The target is a Defence against restriction A N-terminal domain-containing protein from Moraxellaceae, possibly just one domain of it. The site is a mostly helical surface in its C-terminal half, approached by a 70-residue minibinder with two helices.

Target sequence: MTTTPLLFDIKNLSTEAESMKRLIELFSALGEKLVSHDVEKALKRTAGISYKEVALTFADSQTVTLLIKQTGDIFKVKINGKEAALRNQDAHKPEAVIQEIAQRIKSSRTAYQKALAAKTKADDVAQAAKSSGLKNTQKTRVSALQEQVNSLDALIAERQQYKAQLETELAA

Starting binder: MKSKLFDKYIASHRRYAKAMGEMIKTQKEELKKGDPDDPYEKHMREMVKEWEKELKYELKELEKLEKANS

Folding the sequences together gives this model.
């Protein structure tokens, strides 16, 4: 009987740890490039569980946060700020854990990019207004437009929240 | 049996499509009044075109959701 090495050794878990280099390599092999990562130095505690947080940022600006308990298992994951359920949290199945996270990032990329593009377009309007030396009537129009765009961004966020809740209900 | 959560999800699509349509309508009316060579007006014309594409996509998605709920 052989045992697979732990993905996370919490005793040696740090931003510079070999396990983080391995994590980066595993994601890269699956086509999901990390642009930054950070391991929280402080050991945290909730409901009797001691854990460390690992924050991951991907090239498409999506984010993943892993809460890793002292056994090396992931007991909670957040994708783009929202808690997500993973089937593969076993510290001894590193490829399966990483593959599942990568699939979640891949699945959400299109919706995330559309939301980011809508926000970017609003920022582009505000920037053009500033750089063009606007007339007073145009300044009023920009302010009104920005409020409308902010409302649209809020509705997209609301939609994504309901979608996530629906997915949770269907999985039960 | 229909879910209240699914109804809220569809309603959020309706509100988005309505709000986007109102924004586009407002900007089109303002574009009729403005100097077409003004850099702000040119930028807004391009933004309206992009918003119309997004609204078209949203209306197609809403139609699919409405059929699935009926």
């Amino acid at each position: 009987m052989t045992t697979t090495p732990l993905l996370f050794d919490i005793k040696n878990l740090s931003t510079e740890a070999e396990s983080m280099k391995r994590l980066i390599e595993l994601f890269s092999a699956l086509g999901e490039k990390l642009v930054s990562h950070d391991v929280e130095k402080a050991l945290k505690r909730t409901a009797g569980i001691s854990y460390k947080e690992v924050a991951l940022t991907f090239a498409d600006s999506q984010t993943v946060t892993l809460l890793i308990k002292q056994t090396g298992d992931i007991f909670k994951v957040k994708i783009n700020g929202k808690e997500a359920a993973l089937r593969n949290q076993d510290a001894h199945k590193p490829e399966a854990v990483i593959q599942e996270i990568a699939q979640r990032i891949k699945s959400s990329r299109t919706a995330y990019q559309k939301a980011l593009a809508a926000k970017t377009k609003a920022d582009d309007v505000a920037q053009a207004a500033k750089s063009s030396g606007l007339k007073n009537t145009q300044k009023t129009r920009v302010s009104a437009l920005q409020e409308q765009v902010n409302s649209l961004d809020a509705l997209i966020a609301e939609r994504q929240q309901y979608k996530a809740q629906l997915e949770t209900e269907l999985a039960a | 049996m229909k879910s209240k959560l699914f109804d809220k999800y569809i309603a959020s699509h309706r509100r988005y499509a309505k709000a986007m349509g109102e924004m586009i309508k407002t900007q089109k009316e303002e574009l009729k009044k403005g100097d077409p060579d003004d850099p702000y007006e040119k930028h807004m014309r391009e933004m309206v075109k992009e918003w119309e594409k997004e609204l078209k996509y949203e209306l197609k998605e809403l139609e699919k959701l409405e059929k699935a709920n009926s």

All structures and binding changes here are computed predictions, not experimental observations. Residues numbered above 100 belong to the target, and the rest to the binder. Each variant is built on, and compared with, the best design so far.

Problem: What follows from E to Q at position 22 with M to E at position 47?

Solution: The pair is predicted to be neutral and is not kept. Position 22, in the first helix, hardly engages the target either way. In the second helix, M47 rests against K121, whereas E47 sits near the like-charged D124. New salt bridges elsewhere, E54 to K121 and E58 to K114, may offset that repulsion.

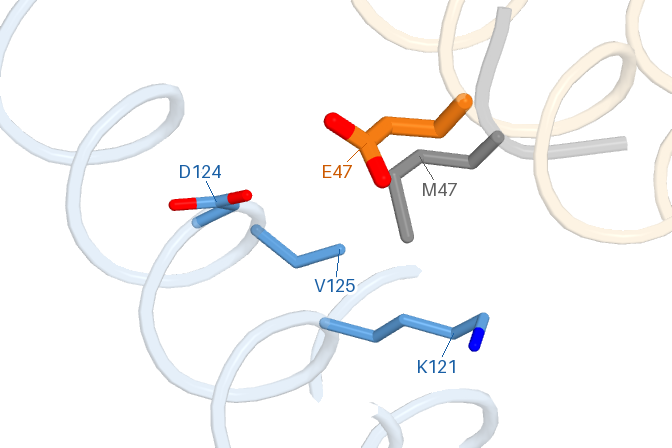
M to E at position 47 near K121, D124 and V125, with the old side chain gray, the new one orange and target residues blue. Dashes in these pictures mark polar contacts in a single prediction; a bond that most other predictions lack is treated as absent in the text.

Problem: How does A to L at position 19 fare alongside M to Q at position 23?

Solution: The variant underperforms in silico and is dropped. A19 only grazes L152 and L155, while M23 lies against L145, Q148 and L152. A polar amide may suit that leucine-rich patch poorly, but the variant cannot be placed reliably, so the cause is uncertain.

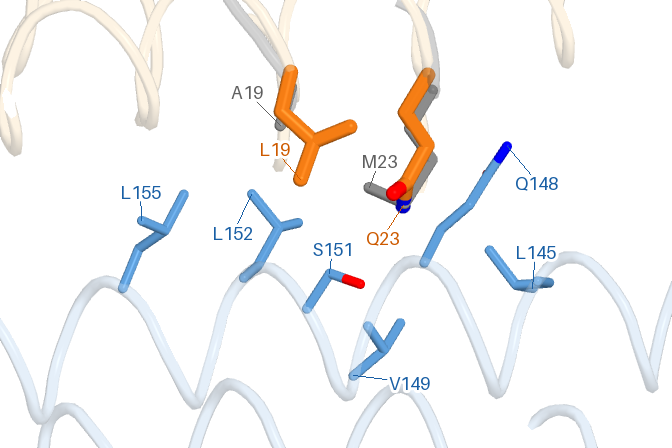
A to L at position 19 and M to Q at position 23, near L145, Q148, L152 and L155.

Problem: What about K to E at position 8 with Y to D at position 40?

Solution: These substitutions are predicted to diminish binding and are discarded. K8 originally leans on Y162, and Y40 covers L134, Q138 and V142. No dependable pose emerges, though a short, charged aspartate is plausibly a poor replacement for that ring.

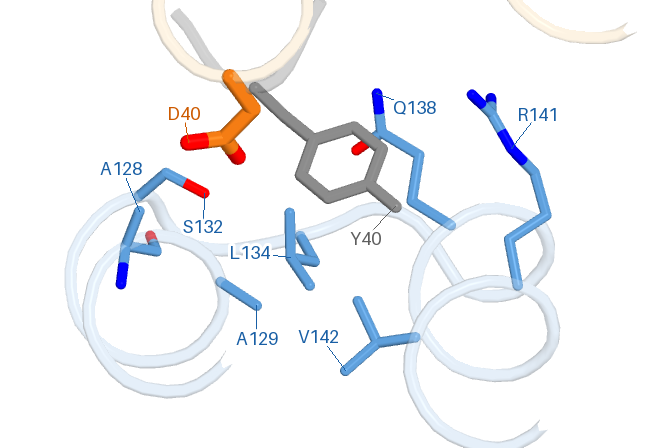
Y to D at position 40, superimposed near L134, Q138 and V142.

Problem: What does M to Y at position 23 do alone?

Solution: It comes out far behind in the prediction, so M23 stays. The variant has no trustworthy placement. Flexible methionine may fit among L145, Q148 and L152 where a bulky, rigid ring cannot.

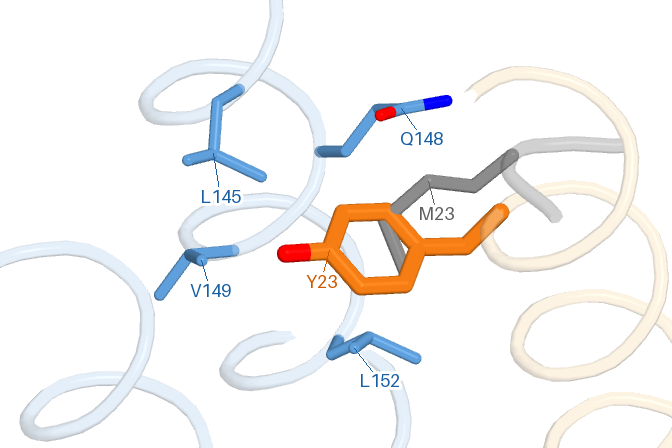
M to Y at position 23, near L145, Q148 and L152.

Problem: What is the effect of D to L at position 38 with H to Y at position 43?

Solution: The modelled interaction gets weaker, and the pair is set aside. D38, in the binder's loop, hydrogen-bonds to Q138, and H43 touches V125. A leucine side chain cannot make that bond, but the new pose is too uncertain to assign blame.

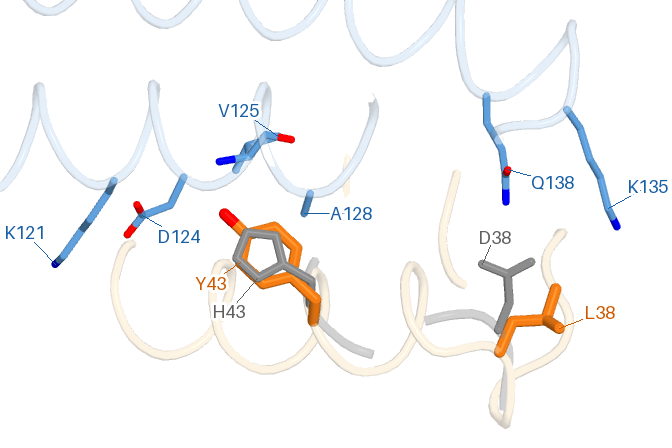
D to L at position 38 and H to Y at position 43, superimposed near D124, V125, K135 and Q138.

Problem: What if H to Y at position 43 comes with M to L at position 47?

Solution: This pair is predicted to boost binding, and both are kept. Position 43 moves its contact from V125 to D124, while position 47 moves from K121 to V125, a natural nonpolar partner for leucine. Neither earns sole credit, but Y43 is evidently tolerated, which casts suspicion on L38 in the previous variant.

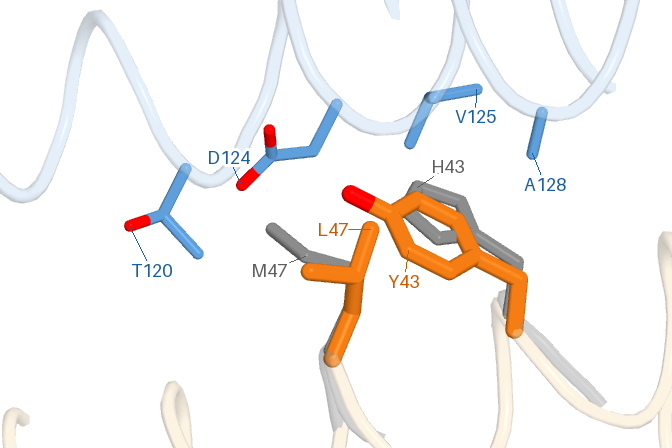
H to Y at position 43 and M to L at position 47, superimposed near D124, V125 and A128.

Problem: How does A to M at position 19 with D to E at position 38 compare?

Solution: The variant outperforms in silico and becomes the best design so far. M19 reaches S151, where alanine made only glancing contacts nearby. E38 preserves the Q138 hydrogen bond and the K135 salt bridge that D38 has by now, and also lies against K135. Y40 gains contact with A128, and Y43 with Q127. Extra reach at either substituted position may help.

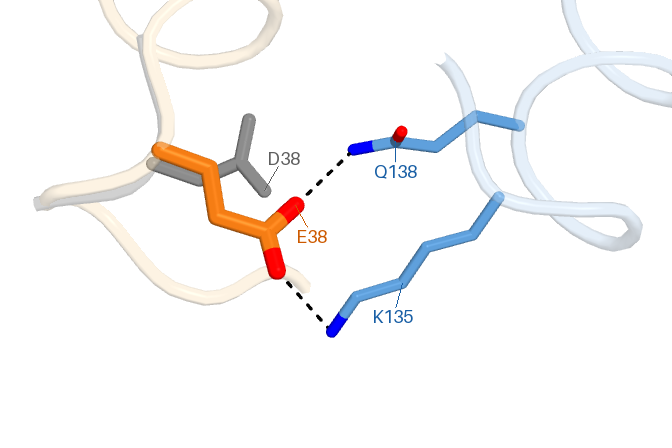
D to E at position 38, near K135 and Q138.

Problem: What happens with S to N at position 12?

Solution: It is predicted to be beneficial and is carried forward. S12, in the first helix, simply touches Y162. N12 keeps that contact, settles against R159, and hydrogen-bonds to E158, R159 and the backbone of L155. An amide both donates and accepts hydrogen bonds, which likely outweighs the loss of R15's salt bridge to E158.

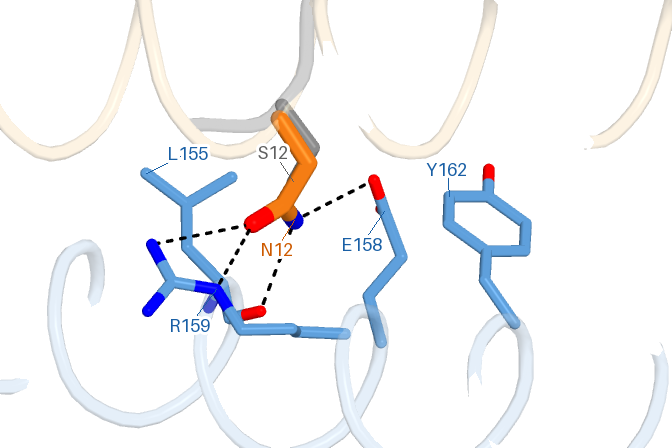
S to N at position 12, superimposed near L155, E158, R159 and Y162.

Problem: Where does E to N at position 38 with L to V at position 47 lead?

Solution: The pair comes out behind in the prediction and is not adopted. The shorter, uncharged N38 gives up the K135 salt bridge and Q138 hydrogen bond, and Y40 also loses Q138. V47 touches D124, as L47 now does, so the loop is the likelier cause.

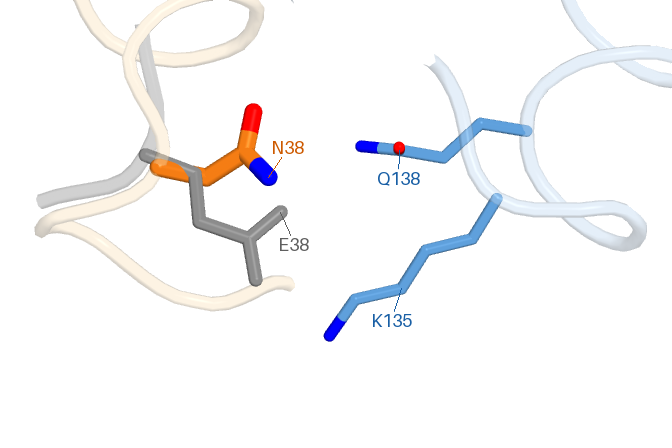
E to N at position 38, near K135 and Q138.

Problem: What does Y to L at position 16 change?

Solution: The modelled interaction weakens, so Y16 remains. Its ring spans L152, L155 and I156, and its hydroxyl can account for its hydrogen bond to K121. Leucine retains only L155 and I156, suggesting that hydrophobicity alone is not enough.

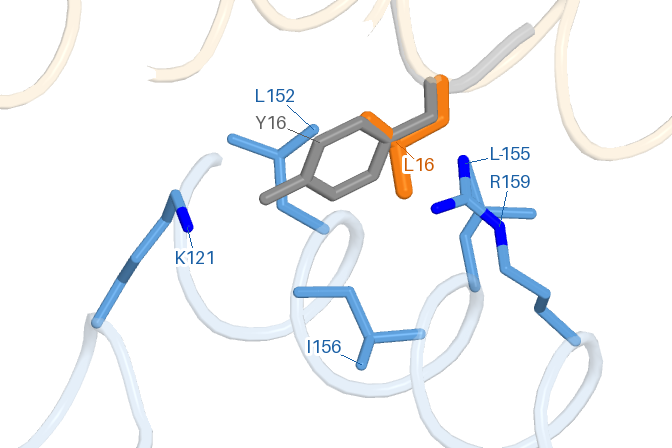
Y to L at position 16, near K121, L152, L155 and I156.

Problem: What comes of M to F at position 20 with E to L at position 41?

Solution: The variant is predicted to diminish binding greatly and is dropped. F20 keeps methionine's contact with L152 but loses K121. L41 forfeits glutamate's hydrogen bond to Q138 and salt bridge to R141. Despite some gains elsewhere, the Y16–K121 and E38–K135 links also vanish, so the broad loss of polar contacts may be responsible.

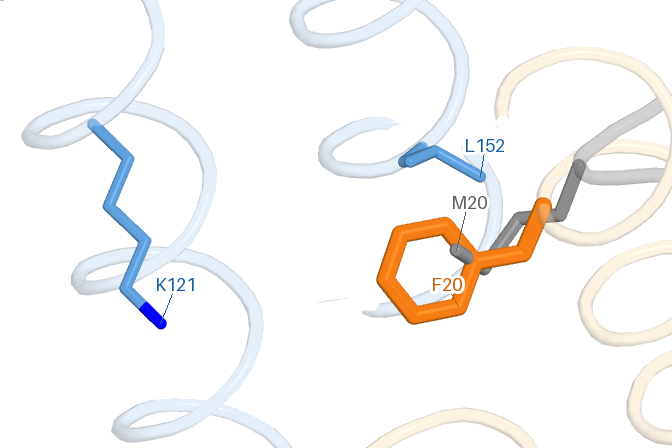
M to F at position 20, near K121 and L152.

Problem: How does R to G at position 15 fare with Y to W at position 16?

Solution: It underperforms in silico, and neither substitution is kept. W16 still covers L152, L155 and I156 but lacks the K121 hydrogen bond. G15 nearly loses arginine's contact with L155, and glycine tends to destabilize helices. Either could contribute.

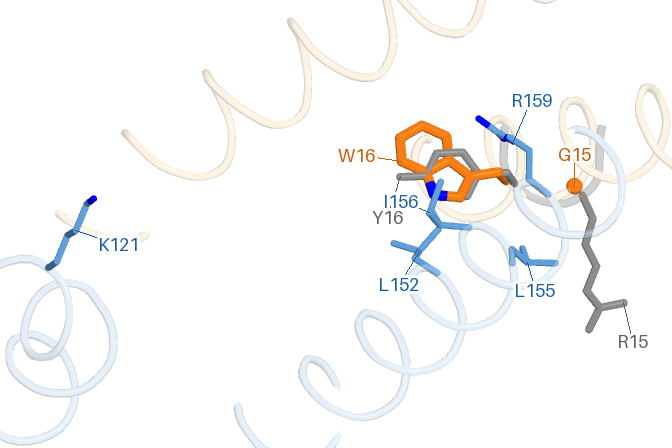
R to G at position 15 and Y to W at position 16, near K121, L152, L155 and I156.

Problem: What about N to A at position 12 with Y to K at position 16?

Solution: The pair is predicted to be strongly deleterious and is discarded. No reliable complex emerges. Alanine cannot make N12's side-chain hydrogen bonds, and lysine would bring positive charge to a nonpolar patch near K121.

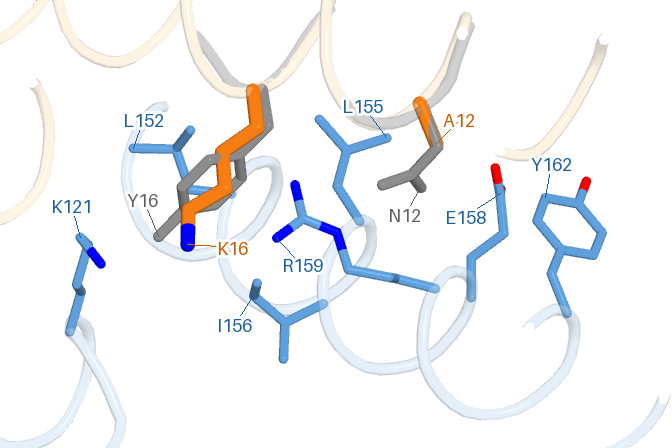
N to A at position 12 and Y to K at position 16, superimposed near K121, L155, E158 and R159.

Problem: What results from R to L at position 15 with E to Y at position 30?

Solution: The modelled interaction gets stronger, and both are kept. L15 takes over arginine's contact with L155, a good nonpolar match. Y30 lies against R141, although the salt bridges from positions 30 and 41 to that arginine disappear. Y43 gains a hydrogen bond to the backbone of D124, while E50 comes near D124's like charge. With such mixed changes, the source of the gain is unclear.

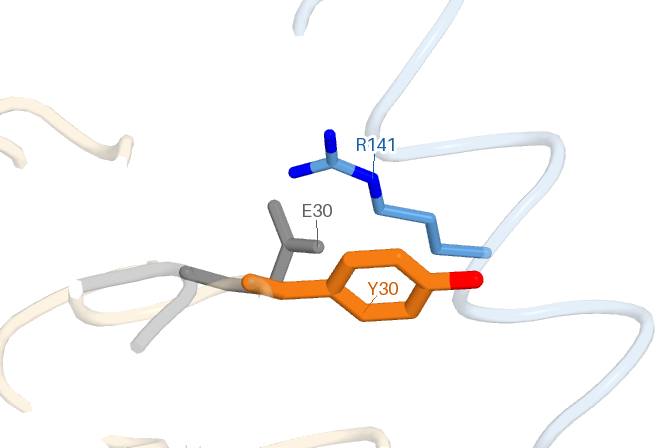
E to Y at position 30, near R141.

Problem: How does Y to E at position 16 with E to D at position 41 compare?

Solution: This variant comes out far behind in the prediction and is dropped. Its placement is uncertain. Glutamate would replace the ring over L152, L155 and I156 with a charge, and the shorter D41 might fail to reach Q138.

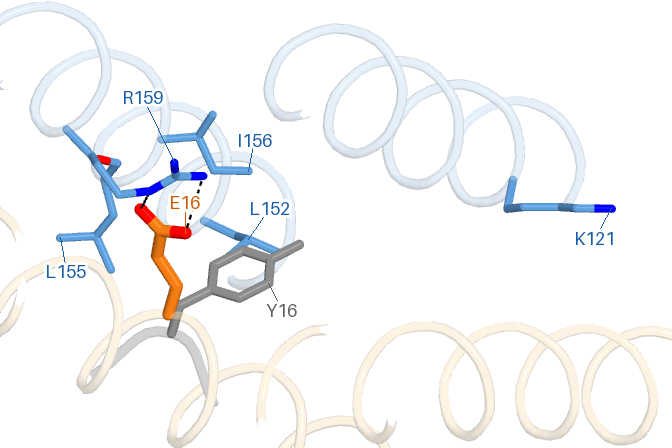
Y to E at position 16, near K121, L152, L155 and I156.

The best design overall carries N12, L15, M19, Y30, E38, Y43 and L47. It comes out far ahead of the start in the prediction, with a confidently modelled interface.

Final binder: MKSKLFDKYIANHRLYAKMMGEMIKTQKEYLKKGDPDEPYEKYMRELVKEWEKELKYELKELEKLEKANS

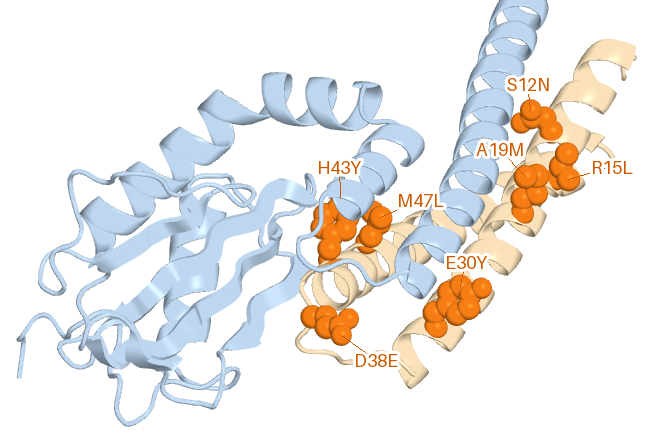
The final complex, with the target pale blue, the binder pale orange and side chains that differ from the start as orange spheres.

For this target, the predictions favor nonpolar side chains at positions 15, 19, 20 and 23 along the strip formed by L145, L152 and L155, with polar anchors around it. The single substitutions give the clearest guidance: asparagine at 12 for hydrogen bonds around E158 and R159, tyrosine at 16 to cover the strip and reach K121, and methionine rather than tyrosine at 23.

Paired substitutions more tentatively support glutamates at 38 and 41 near K135 and Q138, tyrosines at 30, 40 and 43, and leucine at 47. L5, Y9 and W51 also contribute modelled contacts but are never varied. The predictions disfavor replacing Y16, putting charge or rigid bulk against the leucine strip, and removing the acidic side chains that face K135 and Q138.